The target was NAD(P)H dehydrogenase (quinone) from Bacillota.

Target sequence: MKIGIVVHSQTGNTLAVAKRIMAKLSASGHTVSLLRVSAINDDESDIGKIRLSEKPDIGEYDALLFGAPVRGFSLSPVMQAYLNGVGSFKGKKTACFMTQAFPFPWMGGNRALGQLVEICRSKGADPYGTGIVNWANAAKREELIESAVEKLGNPA

Starting minibinder sequence: DNEERIDVSFENVDEIVEHLRKMLKKNKKEGKRTIRTITKFFDKHLKNGSKSDKYDLFLRKVKEILQ

The predicted pose of the binder on its target:
């Protein structure tokens, strides 16, 4: 399949997870592109004021994996702004992953992931896999990355 | 190596406390372990970053669950 991994990453944590997933998908024979979402005002919390500087075209992919950090117990405002401007995912496979600082998924990750999943569903694609990776402990972090790679790295 | 900014939404403090109370009711051992993990994480963060009254209030509310 032609797969796009669409990432908003402010500090590199989300990008690091995306690269691990990309390696698994590429090893399975998929054609994988790593696509960055960026904003001039990356720290802006008001979605309506965000000025995107990178907004990749994702129409050509058979599958789309979305990754973003948790911000204020929510999906990153930059990723939300980007997704407001994209169309239907009907006929595409989707998957979603979140990164967070806090040690438990109910401390923001679950809510943020739910927002991202609901965006995918509202655009016509129920995600085949999801993951949450926290950065609280190095050993647990690696375990969670491996779990995310398994869940998102094997599209049916 | 944690490059994500630590920013606790204080609108969610009561939600977190209620979640911990439910965990303790279901499994006292697991609930206590969870509270210790959260306390240790925030104690480490406060030592390595700026201290604020908001973090102290959050930690106090979490510790009170065990009292």
């Amino acid at each position: 399949m032609k797969i796009g991994i669409v990432v908003h990453s402010q500090t590199g944590n989300t990008l690091a997870v995306a690269k691990r997933i990309m390696a698994k998908l590429s090893a399975s024979g998929h054609t994988v592109s790593l696509l960055r979402v960026s904003a001039i005002n990356d720290d802006e919390s008001d979605i309506g004021k965000i000025r995107l500087s990178e907004k990749p075209d994702i129409g050509e992919y058979d599958a789309l994996l979305f990754g973003a950090p948790v911000r204020g117990f929510s999906l990153s405002p930059v990723m939300q702004a980007y997704l407001n401007g994209v169309g239907s995912f009907k006929g595409k496979k989707t998957a979603c992953f979140m990164t967070q600082a806090f040690p438990f998924p109910w401390m923001g990750g679950n809510r943020a992931l739910g927002q991202l999943v609901e965006i995918c569903r509202s655009k016509g694609a129920d995600p085949y896999g999801t993951g949450i990776v926290n950065w609280a402990n190095a050993a647990k972090r690696e375990e969670l990355i491996e779990s995310a790679v398994e869940k998102l790295g094997n599209p049916a | 190596d944690n490059e994500e900014r630590i920013d606790v939404s204080f609108e969610n403090v009561d939600e977190i406390v209620e979640h911990l109370r439910k965990m303790l009711k279901k499994n006292k051992k697991e609930g206590k372990r969870t509270i210790r993990t959260i306390t240790k994480f925030f104690d480490k963060h406060l030592k390595n970053g700026s201290k604020s009254d908001k973090y102290d209030l959050f930690l106090r509310k979490v510790k009170e669950i065990l009292q």

All structures and outcomes described here were computed by a structure prediction model, not measured, and real binding may differ.

Applied to the starting binder, V8I+S9T+H19R was predicted to be detrimental to binding. Binder V8, in the N-terminal loop, had rested against target F102, and H19, in helix 1, against target W106, while S9 had no stable contact. The variant could not be placed reliably on the target. Two contacts with aromatic rings had been altered at once, so neither could be singled out, and the starting design was kept.

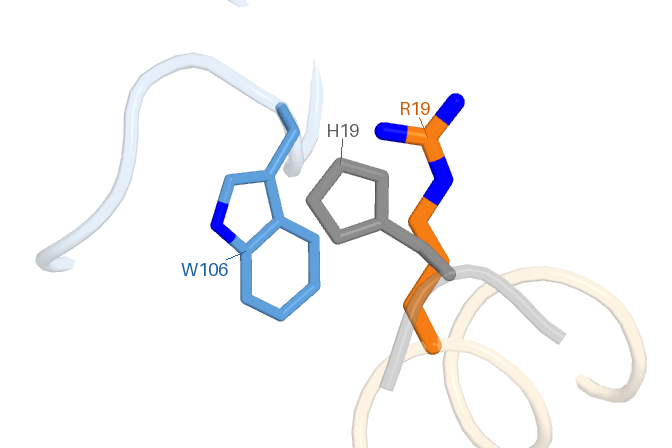
Binder mutation H19R beside target W106, with the old side chain in gray, the new one in orange and the target in blue. Here and below, any dashes link polar atoms that lie close in one sampled model; some don't hold up in repeat predictions, and the text doesn't count them.

Following I6L+T34L, the complex showed impaired binding in the prediction. Binder I6, in the loop, had lain against target F102, and T34, in helix 2, against target F104. Both side chains branch close to the backbone, whereas leucine branches one carbon farther out. That difference in shape may have mattered, but no dependable structure emerged to show it, and both mutations were dropped.

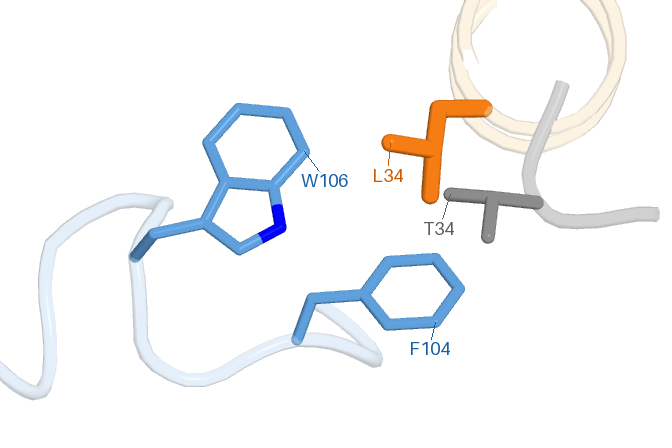
Binder mutation T34L with target F104 and W106.

Under N12Q+H19F+M23F, the predicted affinity moved downward from that of the start. All three positions lay in binder helix 1, where N12 had met target F73, H19 had met target W106, and M23 had just grazed the same tryptophan. Each replacement was larger, so crowding was one possible cause, although the binder's position was too uncertain to confirm it. The start remained the best design so far.

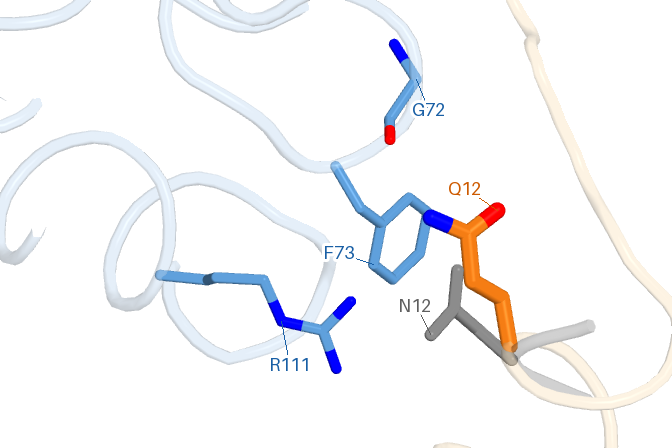
Binder mutation N12Q, overlaid on the earlier design's pose, with target G72, F73 and R111.

When E3Y+I6L+H19Y was applied, contact with the target was expected to weaken. Binder E3 had only brushed target T11 and N13, whereas I6 and H19 had sat against target F102 and W106, respectively. No clear binding arrangement was found, and the variant was set aside. I6L had again appeared in a poorer variant, which cast suspicion on it without isolating its effect.

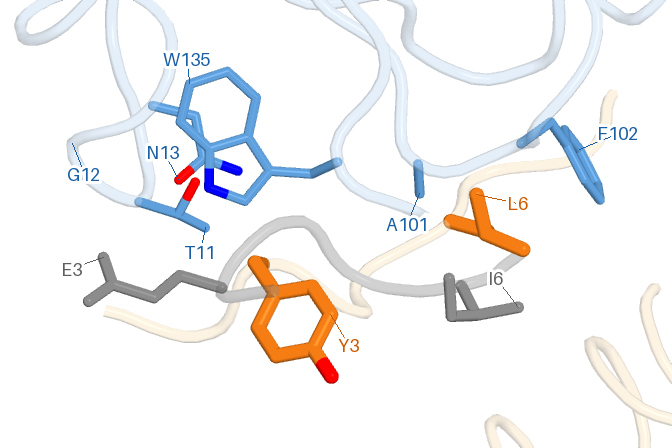
Binder mutations E3Y+I6L near target T11, N13, A101, F102 and W135.

With E3P+H19R+D53K on the binder, computed affinity decreased relative to the start. Proline restricted the loop backbone at a position that hardly reached the target, arginine replaced the histidine beside target W106, and D53K reversed a charge in helix 3, where there had been no lasting target contact. Together they made the binder considerably more positive, but without a trustworthy complex the cause stayed open. None was retained.

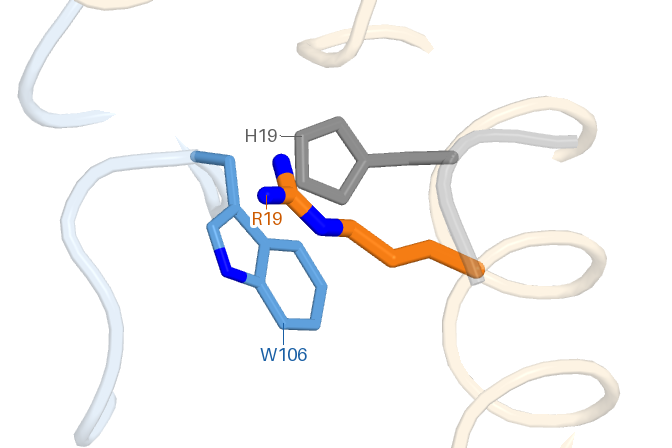
Binder mutation H19R next to target W106.

Applied to the same starting binder, E4T+F41I was predicted to harm binding. Binder E4 had lain along target Q100 and A101 and hydrogen-bonded to the A101 backbone, while F41, in helix 2, had fitted against target F102, P103 and A136. Threonine has less reach than glutamate, and isoleucine lacks the broad face of phenylalanine. Either loss could have contributed, but the model gave no reliable placement, and the pair was discarded.

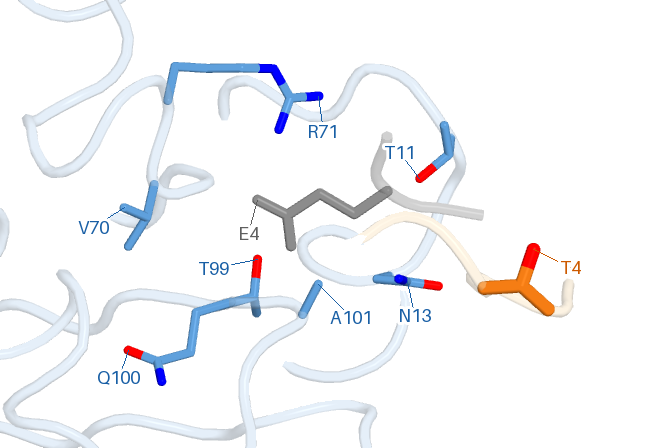
Binder mutation E4T, overlaid on the earlier design's pose, with target T11, N13, R71, Q100 and A101.

Following V8I+L59I, the modelled complex showed improved binding. Binder I8 lay against target F102 as valine had, offering one more carbon with the same branching near the backbone. Binder M23 also settled onto target W106. Position 59, in helix 3, made no steady target contact before or after. A fuller hydrophobic fit at F102 was a plausible explanation, though I59 could have acted through the binder's own fold. Both mutations were carried forward in the new best design so far.

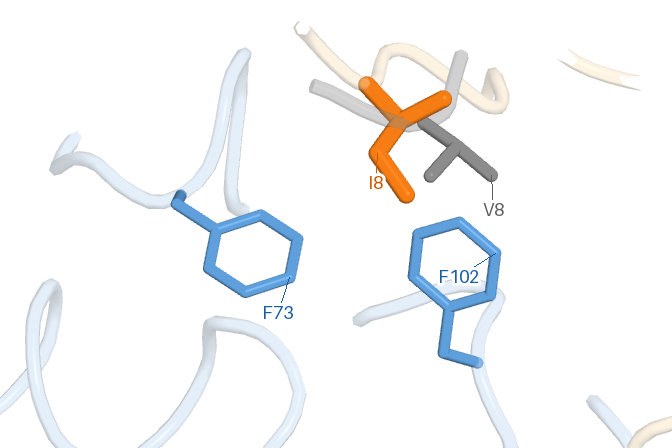
Binder mutation V8I with target F73 and F102.

Under E4D+M23V+I38L, the predicted affinity moved sharply upward. The mutated residues' own contacts did not explain this: binder D4 no longer held target A101, V23 withdrew from target W106, and L38, in helix 2, exchanged target F104 and W106 for P103 while keeping M107. Elsewhere, however, binder D7 gained a salt bridge to target R71, and binder F42 came back against target M107. The mutations may together have let the binder seat itself better. This variant became the best design so far.

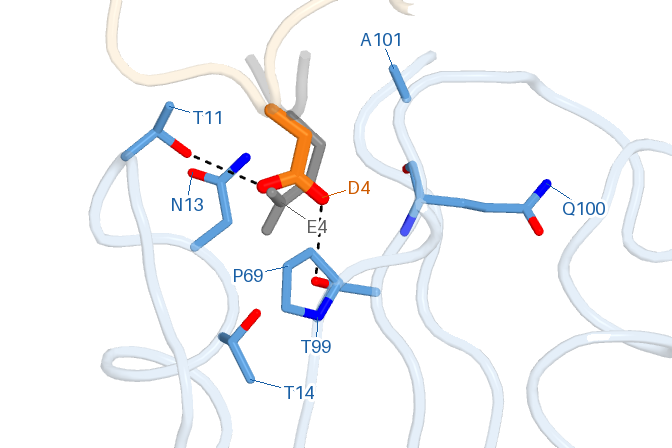
Binder mutation E4D among target T11, N13, Q100 and A101.

When D4V+D7K+N12T was applied to that design, binding was expected to weaken greatly. Binder V4 picked up contact with target A101, and T12 stayed against target F73. The conspicuous loss was at binder position 7, where aspartate had paired with target R71 and hydrogen-bonded to the backbone of target G72. Lysine did neither and only skimmed the surface. Placing a positive charge beside arginine was the likeliest cause, and the variant was not kept.

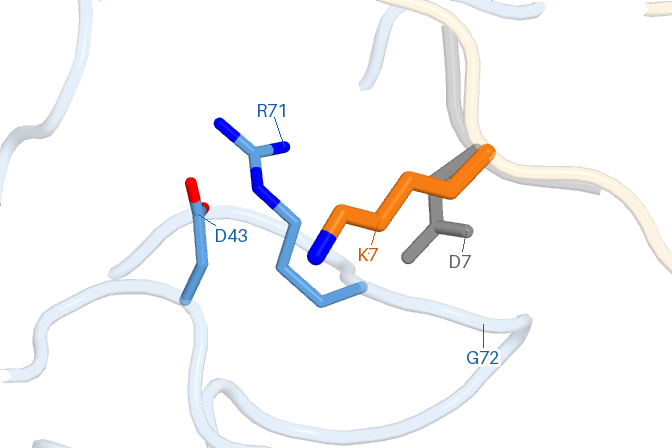
Binder mutation D7K with target D43, R71 and G72.

With E3P+D4P+D7E+H19R on the binder, computed affinity roughly matched that of the best design so far, which stayed in place. Binder E7 preserved the salt bridge to target R71, suggesting that either acidic side chain could serve. Binder P3 lightly touched target T11, P4 met target A101, and N2 gained a hydrogen bond to the T11 backbone. Binder R19 lay against target W106, as the flat, charged end of arginine often does with aromatic rings. H19R, earlier part of poorer variants, was therefore tolerated in this setting.

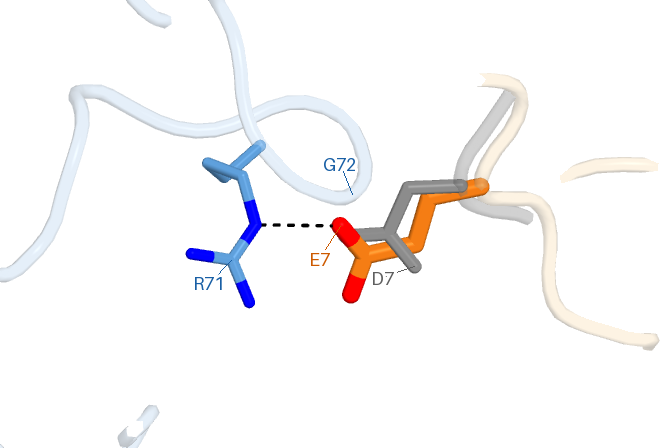
Binder mutation D7E beside target R71 and G72.

Applied to the best design so far, N2D+I8H was predicted to be strongly detrimental. Binder D2 hydrogen-bonded to target N13 and contacted A101, but the more polar H8 let go of target F102, and the binder shifted. Binder S9 now met F102 and E15 met target F73, while D7 lost its links to target R71 and G72, and F42 left target M107. This suggested that I8 had helped hold the loop in register, and that the new contacts were poor compensation. Neither mutation was retained.

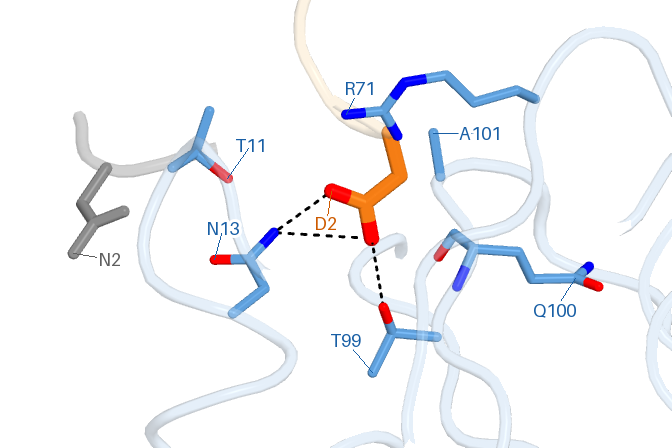
Binder mutation N2D, with the old binder overlaid on the new pose, near target T11, N13, R71 and A101.

Following E3I+I8M+H19I+T37H, the complex showed severely impaired binding in the model. Binder E3 had made no stable contact, but I8, H19 and T37 had rested on target F102, W106 and F104, respectively. The variant thus reshaped the partners of these aromatic residues across the loop and both contacting helices. It could not be positioned with confidence, which left the individual effects unknown, and it was dropped.

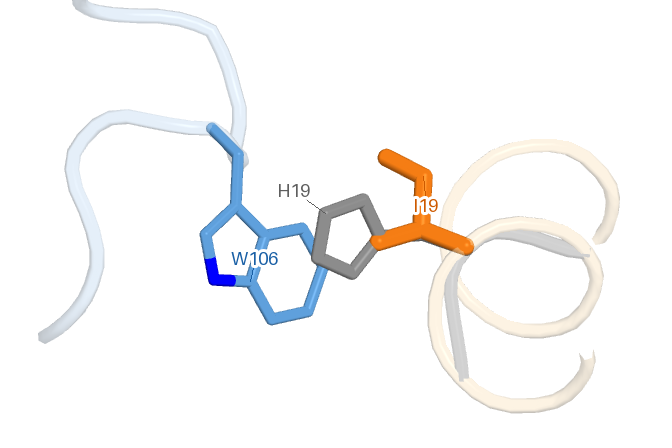
Binder mutation H19I, overlaid on the earlier design's pose, beside target W106.

Under R5Y+D7F+E15K+L20M, the predicted affinity fell steeply. Binder Y5 leaned on target R71 and F7 on target G72, but the salt bridge and hydrogen bond made by D7 were gone. In helix 1, E15K removed the salt bridge to target R111, and M20 failed to keep leucine's contact with target W106. Depriving both arginines of their acidic partners probably cost more than the new rings supplied. The best design so far was unchanged.

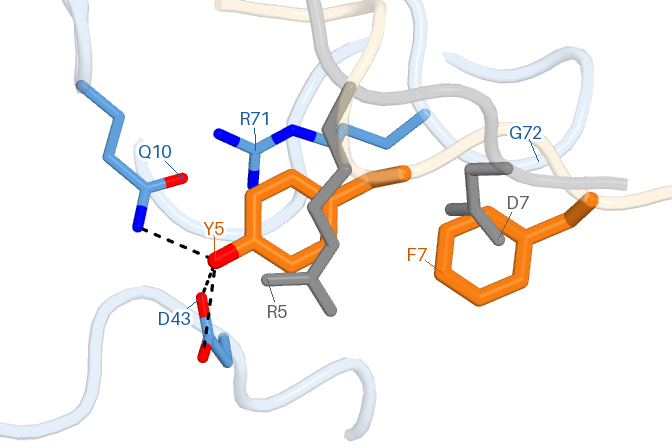
Binder mutations R5Y+D7F with target Q10, D43, R71 and G72.

When R5W+D7N+H19R was applied, the hold on the target was expected to weaken greatly. Asparagine resembles aspartate in size but lacks the charge that binder D7 had offered target R71, and tryptophan added bulk where binder R5 had made only glancing contacts. Since H19R had been tolerated once, the loop mutations were the stronger suspects, although no reliable complex was available to check this. The variant was set aside.

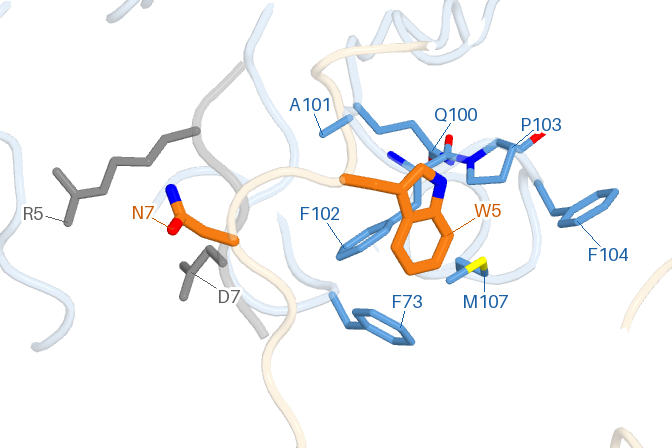
Binder mutations R5W+D7N, overlaid on the earlier design's pose, with target F73, A101, F102 and M107.

With N2E+D4F+R5Q+I8Y on the binder, computed affinity dropped far below that of the best design so far. Of these loop residues, only I8 had been firmly engaged, against target F102. Tyrosine put a large ring with a polar tip in its place. The binder's placement was unresolved, but the result fitted a preference for isoleucine, since the variants carrying histidine or methionine there had also fared badly. These mutations were discarded.

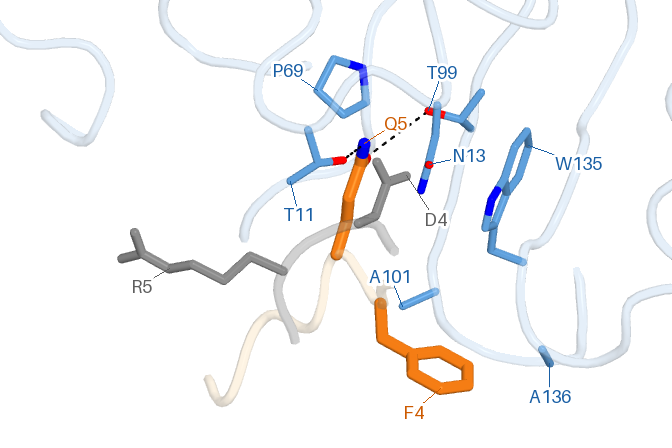
Binder mutations D4F+R5Q near target T11, N13, A101, W135 and A136.

Applied to the best design so far, N2P+D4E+V23M+K54Y was predicted to benefit binding. Binder E4, one carbon longer than aspartate, hydrogen-bonded to target T11 and N13, formed a salt bridge with R71, and lay against T11, A101 and W135. The backbone of binder P2 hydrogen-bonded to target W135, while binder D1 paired with target R141 and R5 settled against target R71. Binder M23 only grazed target W106, and Y54, in helix 3, had no steady target contact. Better anchoring of the N-terminus, perhaps stiffened by proline, seemed the likely explanation. Because E4D had belonged to an earlier improvement, the value of glutamate probably depended on its surroundings. All four mutations were kept.

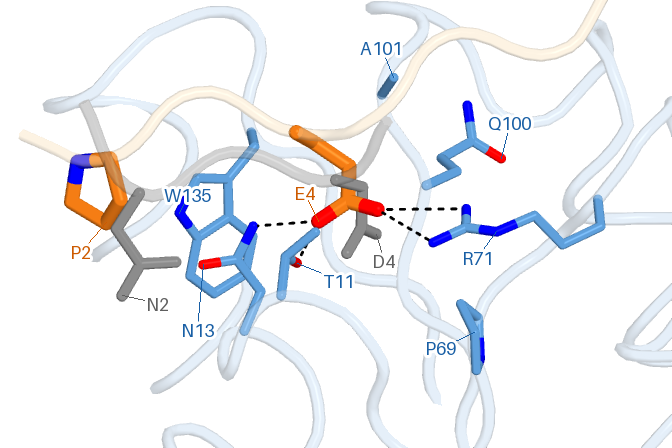
Binder mutations N2P+D4E with target T11, N13, R71, A101 and W135.

This last variant was the best overall and was predicted to bind far better than the start. With positions 4 and 23 restored, it differed from the starting binder by N2P+V8I+I38L+K54Y+L59I.

Final sequence: DPEERIDISFENVDEIVEHLRKMLKKNKKEGKRTIRTLTKFFDKHLKNGSKSDYYDLFIRKVKEILQ

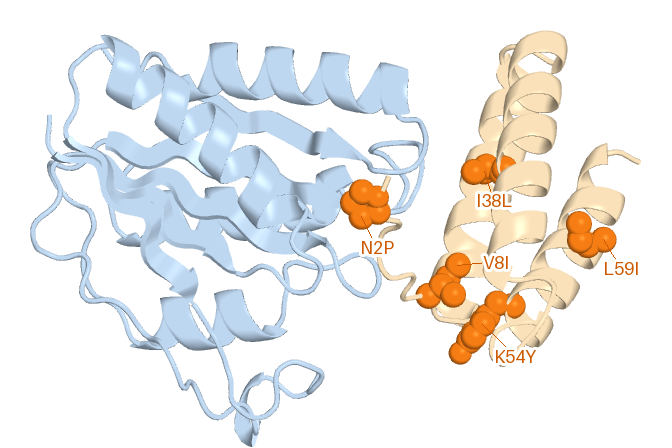
The whole final complex, with the target in pale blue, the binder in pale orange and the side chains that differ from the start as orange spheres.

Taken together, the predictions favored close hydrophobic coverage of the target loops bearing F73, F102, P103, F104, W106 and M107. Binder I6, I8, F41 and F42 gathered around target F102, with isoleucine the apparent preference at position 8. Binder I16, H19 and L20 covered target W106, the small polar N12 met target F73, and T34 and T37 met target F104. Binder L38 supplied an aliphatic side chain spanning target P103, F104, W106 and M107.

Around that patch, the predictions favored acidic binder residues facing the target's arginines: aspartate, or possibly glutamate, at position 7 for R71, E15 for R111 and D1 for R141. Alongside P2, binder E4 had the reach to engage target T11, N13 and R71. Since no mutation was tested alone, these preferences remained inferences. The changes they argued against were removing or reversing the negative charge at binder position 7, reversing it at 15, putting a polar, aromatic or unbranched residue at 8, and reshaping several partners of the target's aromatic residues at once.